Editing a minibinder against MarA

The target is the multiple antibiotic resistance protein MarA of Enterobacterales.

Target sequence: MSLRKSVLKKIIEAVDTFSLDGYRLDDIAEFSGYSKWHLQRIFKEHTGISLGEYIKHRKMHASAHDLLDKDNTILFVALLYGYESQQTYTRAFKRYFGISPGWFRNMNSSDRYKLLKEYKVPRINNDAQKLMA

Starting binder: GFEEIYEILKSGTEAAEEAVRQGDDEGVYRTAEEMVKVAEILRGRLGDVEPEQRKSALQAISLFKKAVAAREPAPRVAHILRVLTLAVLELLQ

All structures and binding effects described here are computed predictions, not laboratory measurements.

Round 1. The starting binder, the first parent, receives asparagine in place of Gln59, threonine in place of Ser62 and tryptophan in place of His79. Gln59 hydrogen-bonds to target Asp71, Asn72 and Thr73, His79 bonds to the target's Leu80 backbone, and Ser62 has no steady contact. The variant scores above the parent and replaces it. Asn59 keeps the backbone bonds to target Asp71 and Thr73, while Trp79 retains histidine's bond and packs against target Phe18, Leu80 and Gly82. The larger ring plausibly buries more surface, though no edit is isolated.

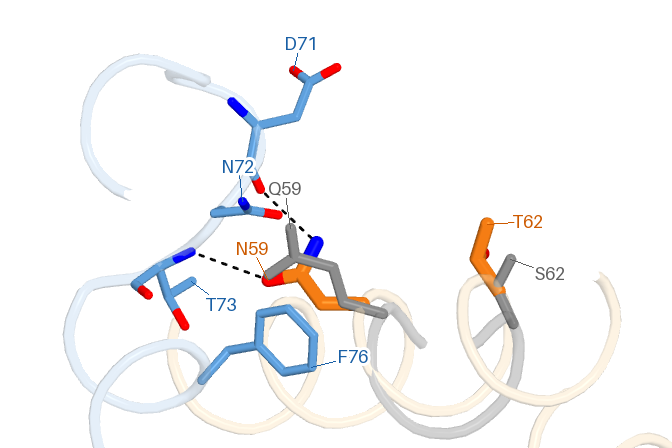
Asparagine in place of Gln59 and threonine in place of Ser62, with old side chains gray, new ones orange, and target Asp71, Asn72, Thr73 and Phe76 blue. Only one of the repeated predictions is pictured each time, with dashes for its possible hydrogen bonds; the description keeps to bonds found in a majority of the models.

Round 2. The edits are phenylalanine in place of Arg21, which has no steady contact, and glutamine in place of Leu63, which rests on target Phe76 and Leu80. Predicted affinity hardly changes, so the parent stays. Phe21 reaches target Glu30, while Gln63 loses target Leu80. The effects may cancel, or both may be small.

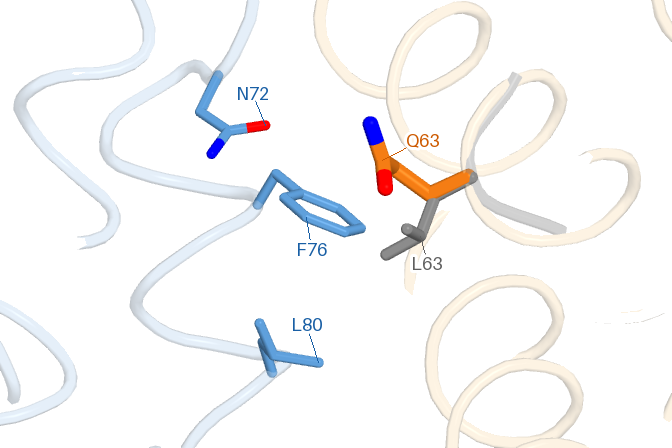
Glutamine in place of Leu63, near target Phe76 and Leu80.

Round 3. Serine goes in place of Asn59, which bonds to the target's Asp71 and Thr73 backbone, and arginine in place of Trp79, which covers target Phe18, Leu80 and Gly82. This design scores far below the parent and is dropped. No reliable binding arrangement emerges. Serine may be too short, or arginine a poor substitute for a broad ring.

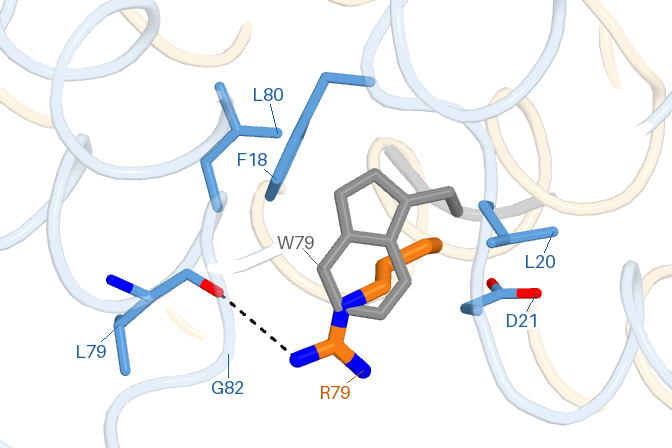
Arginine in place of Trp79, near target Phe18, Leu80 and Gly82.

Round 4. Phenylalanine in place of Arg21 and glutamine in place of Leu63 return, with arginine in place of Glu90, which grazes target Leu75, Leu79 and Glu84. The result scores about level with the parent, which stays. Arg90 lies against target Leu75 and bonds to the Glu84 backbone, but comparison with round 2 suggests these contacts add little.

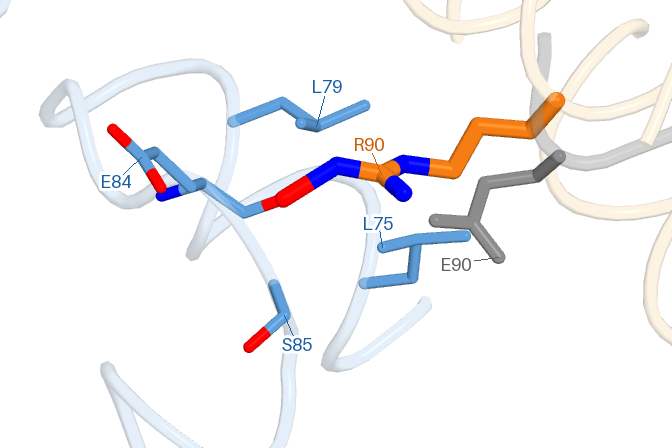
Arginine in place of Glu90, near target Leu75, Leu79 and Glu84.

Round 5. Arginine in place of Glu90 now accompanies leucine in place of Ala87, which only brushes target Leu79. The pair is expected to enhance affinity and is carried forward. Leu87 meets target Leu75 and Leu79, and Arg90 meets Leu75, although binder Leu86 loses its contact. Leucine probably fills hydrophobic space that alanine leaves empty, but it is not tested alone.

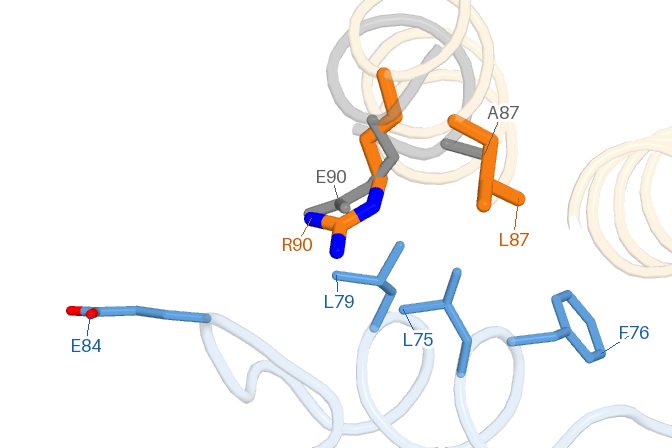
Arginine in place of Glu90 and leucine in place of Ala87, near target Leu75 and Leu79.

Round 6. Tyrosine goes in place of both Asn59, which bonds to the target backbone and touches Asn72 and Phe76, and Pro73, a loop residue skimming target Tyr23. The variant scores far below the parent and is discarded. Its placement on the target is uncertain. A ring may crowd position 59, or losing proline may loosen the binder's loop.

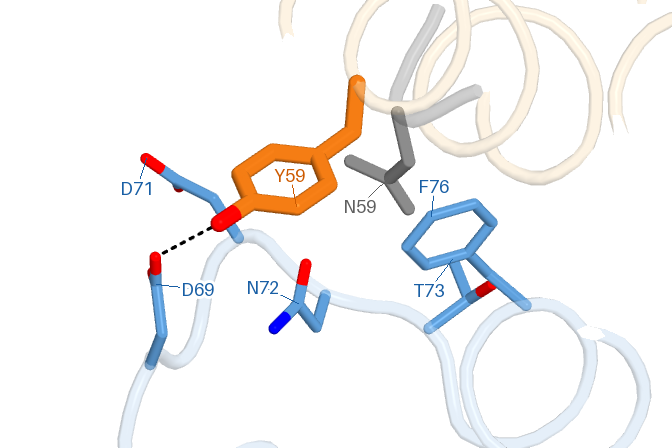
Tyrosine in place of Asn59, near target Asp71, Asn72, Thr73 and Phe76.

Round 7. The binder takes glutamate in place of Ser56 and valine in place of Asn59, two helix 3 residues that hydrogen-bond to target Thr73. The change is expected to reduce affinity and is not kept. Glu56 preserves its bond and reaches target Leu75, while Val59 merely rests against target Asp71 and Phe76. Valine's side chain cannot hydrogen-bond, a likely cost beside exposed backbone.

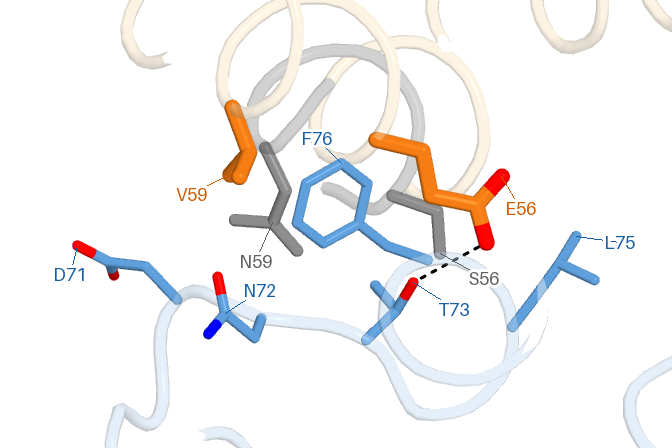
Valine in place of Asn59 and glutamate in place of Ser56, near target Asp71, Thr73 and Phe76.

Round 8. This round puts glutamine in place of Glu52, valine in place of Pro75 and tyrosine in place of Leu87. Glu52 and Pro75 make only glancing contacts, whereas Leu87 sits on target Leu75 and Leu79. The design scores below the parent and is set aside. Gln52 and Tyr87 form new hydrogen bonds and Val75 meets target Tyr23, but binder Asn59 loses both backbone bonds. The new contacts may come at the price of shifting helix 3.

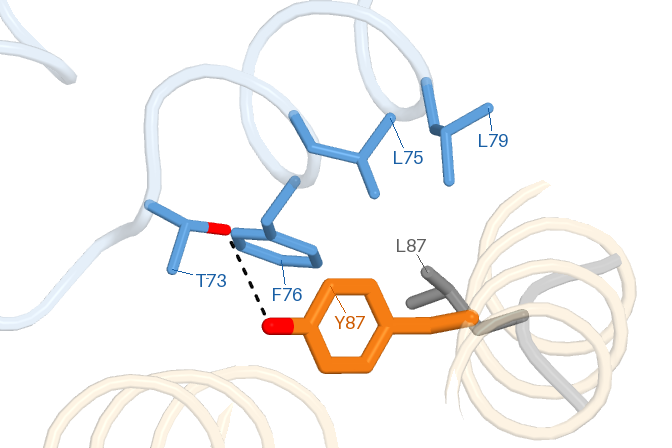
Tyrosine in place of Leu87, near target Thr73, Leu75, Phe76 and Leu79.

Round 9. Phenylalanine in place of Arg21, which lacks a steady partner, is paired with glutamine in place of Lys55, which leans on target Asp71 and Thr73. Scoring above the parent, this variant succeeds it. Gln55 bonds to the target's Asp71 backbone, while Phe21 scarcely reaches target Glu30. Elsewhere, binder Pro75 engages target Phe18 and Tyr23, and binder Trp79 also meets Tyr23. The added bond and these distant contacts may both contribute.

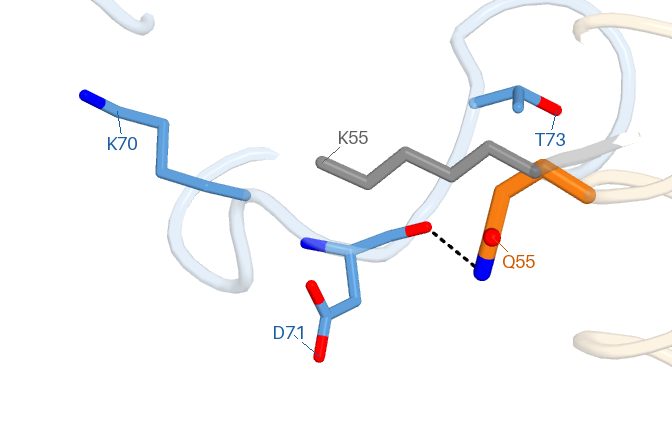
Glutamine in place of Lys55, near target Lys70, Asp71 and Thr73.

Round 10. Valine goes in place of Thr31, which has no steady target contact, and asparagine in place of Ser56, which bonds to target Thr73. The edits are expected to reduce affinity, and the parent stands. Asn56 keeps the bond and adds packing, while Val31 stays off the interface, so the contacts do not explain the decline.

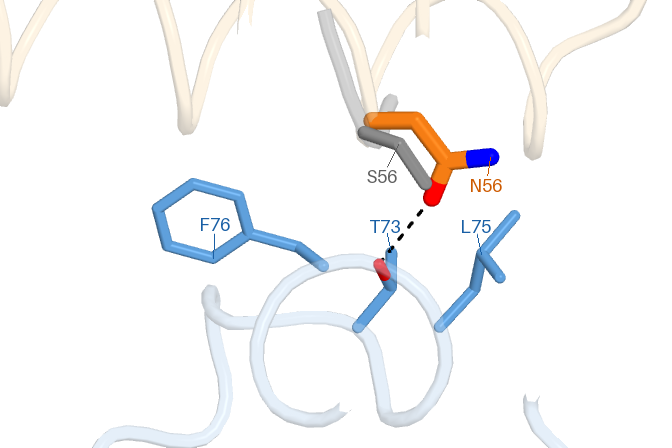
Asparagine in place of Ser56, near target Thr73, Leu75 and Phe76.

Round 11. Valine in place of Thr31 and asparagine in place of Ser56 are joined by isoleucine in place of Ala57, another residue without steady target contact. This too scores below the parent and is dropped. Ile57 gains no partner, binder Asn59 loses its bond to target Thr73, and binder Leu87 leaves target Leu75. The extra bulk may nudge the helices.

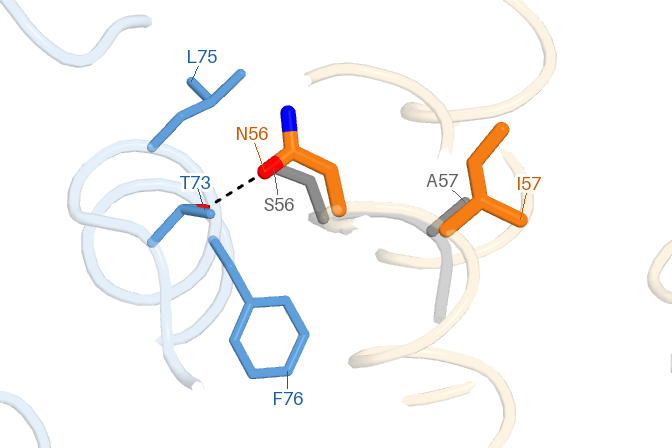
Asparagine in place of Ser56 and isoleucine in place of Ala57, near target Thr73 and Leu75.

Round 12. The edits are leucine in place of Ala60, tyrosine in place of Leu63 and alanine in place of Ile80. Ala60 and Leu63 contact target Phe76, and Leu63 also meets target Leu80, which Ile80 grazes. The variant scores below the parent and is not kept. The larger residues retain the same partners, but binder Pro75 loses target Tyr23 and binder Trp79 loses target Gly22. Redistributing bulk may unseat this end of helix 4.

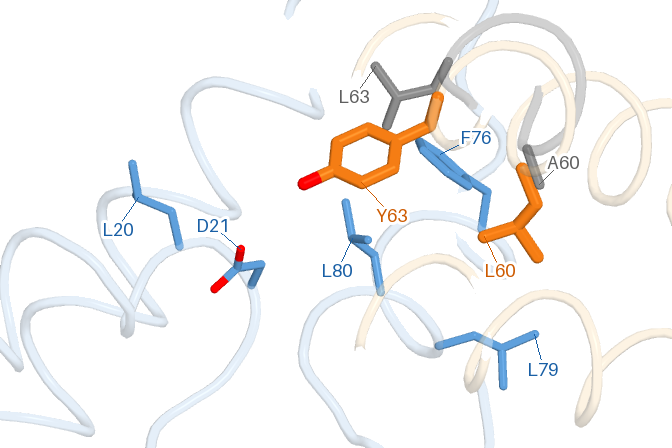
Tyrosine in place of Leu63 and leucine in place of Ala60, near target Phe76 and Leu80.

Round 13. Glycine in place of Asp48, a loop residue with no steady target contact, accompanies asparagine in place of Ser56, the partner of target Thr73. The pair is expected to reduce affinity sharply and is discarded. Asn56 keeps its bond, but binder Pro75 loses contacts with target Phe18 and Tyr23, and binder Arg76 loses its salt bridge to target Asp21. A more flexible loop might disturb the helices, though the link is indirect.

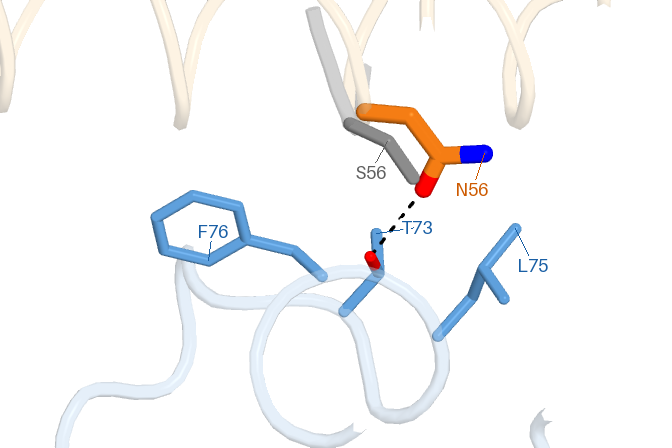
Asparagine in place of Ser56, beside target Thr73, Leu75 and Phe76.

Round 14. The binder receives tyrosine in place of Phe21, which brushes target Glu30, and asparagine in place of Arg90, which lies on target Leu75. It scores below the parent, which stays. Both new residues make only faint contacts, and binder Pro75 parts from target Phe18 and Tyr23. Asparagine may lack the reach to cover target Leu75.

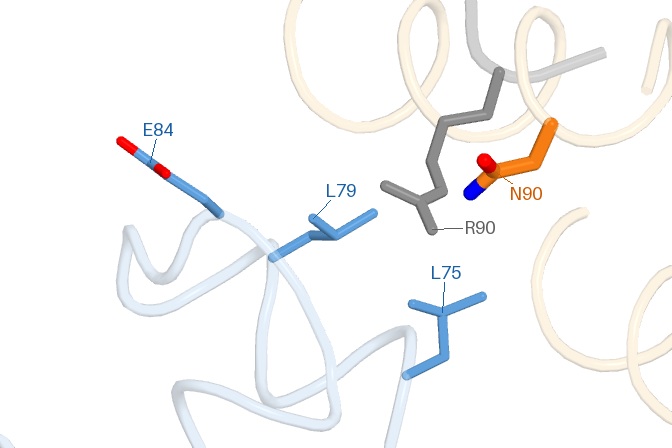
Asparagine in place of Arg90, near target Leu75, Leu79 and Glu84.

Round 15. Two starting residues return: glutamine in place of Asn59, which bonds to target Asp71 and Thr73, and histidine in place of Trp79, which spans target Asp21, Gly22, Tyr23, Leu80 and Gly82. The result scores far below the parent and is dropped. Gln59 trades both backbone bonds for one to target Asn72, and His79 keeps only the bond to target Leu80. Since binder Thr62 remains, this points to position 59, 79 or both as the source of the gain in round 1.

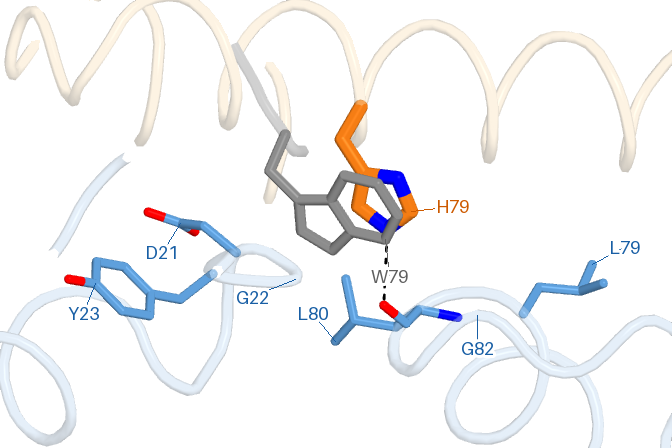
Histidine in place of Trp79, near target Asp21, Tyr23, Leu80 and Gly82.

Round 16. Asparagine goes in place of Ala78, which skims target Tyr23, and isoleucine in place of Arg90, which contacts target Leu75. The combination is expected to reduce affinity and is set aside. Ile90 still meets that leucine, while Asn78 has no steady partner. Binder Pro75 and Arg76 lose contacts, hinting at a disturbance near position 78, although either edit could be responsible.

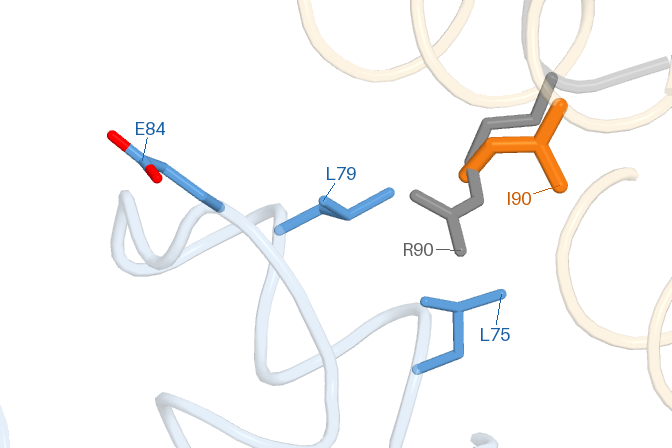
Isoleucine in place of Arg90, near target Leu75, Leu79 and Glu84.

Round 17. The edits are leucine in place of Glu52, histidine in place of Asn59 and tyrosine in place of Trp79. Glu52 lightly touches target Thr73, Leu75 and Gln86, while the other two hydrogen-bond to the target backbone. The variant scores far below the parent and is discarded. With no dependable complex predicted, the cause is uncertain, but these rings may fail to reproduce the bonding geometry of asparagine and tryptophan.

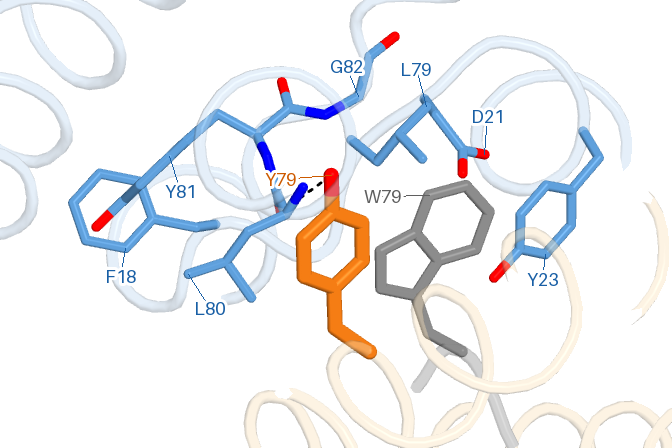
Tyrosine in place of Trp79, near target Phe18, Asp21, Tyr23 and Leu80.

The best design is the parent made in round 9, which scores far above the start. It carries the edits to Phe21, Gln55, Asn59, Thr62, Trp79, Leu87 and Arg90.

Final binder: GFEEIYEILKSGTEAAEEAVFQGDDEGVYRTAEEMVKVAEILRGRLGDVEPEQRQSALNAITLFKKAVAAREPAPRVAWILRVLTLLVLRLLQ

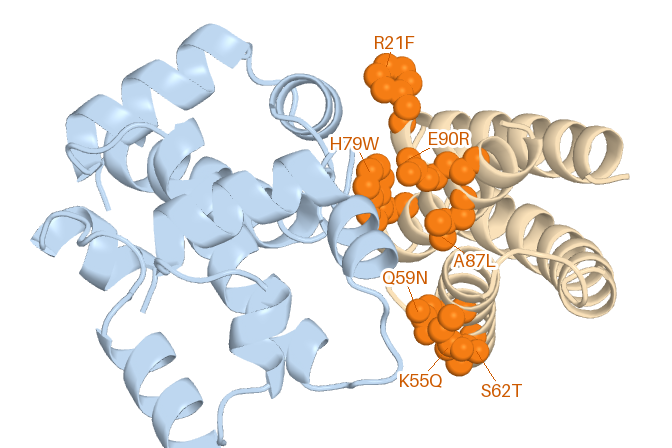
The final complex, with the target pale blue, the binder pale orange and side chains that differ from the start as orange spheres.

The predictions favor a binder that grips MarA with helices 3 and 4. On helix 3, they favor neutral polar residues, Gln55, Ser56 and Asn59, hydrogen-bonding to the target loop from Asp71 to Thr73, while Ala60 and Leu63 cover target Phe76. Position 63 appears to tolerate glutamine. On helix 4, they favor the broad ring of Trp79 between target Asp21 and Leu80, supported by binder Pro75 against target Phe18 and Tyr23 and by a salt bridge from binder Arg76. The binder's aliphatic Val83 and Leu87, with the long chain of Arg90, cover the target's hydrophobic Leu75, Phe76, Leu79 and Leu80.

The predictions disfavor every tested variant that replaces binder Ser56, Asn59 or Trp79, although each carries other edits too. They also caution against combinations that add bulk at binder positions 60 and 63, put tyrosine at 87, or alter loop residues 48 or 73. New contacts seem to offer little when they cost the backbone bonds of Asn59 or the fit around Pro75 and Trp79.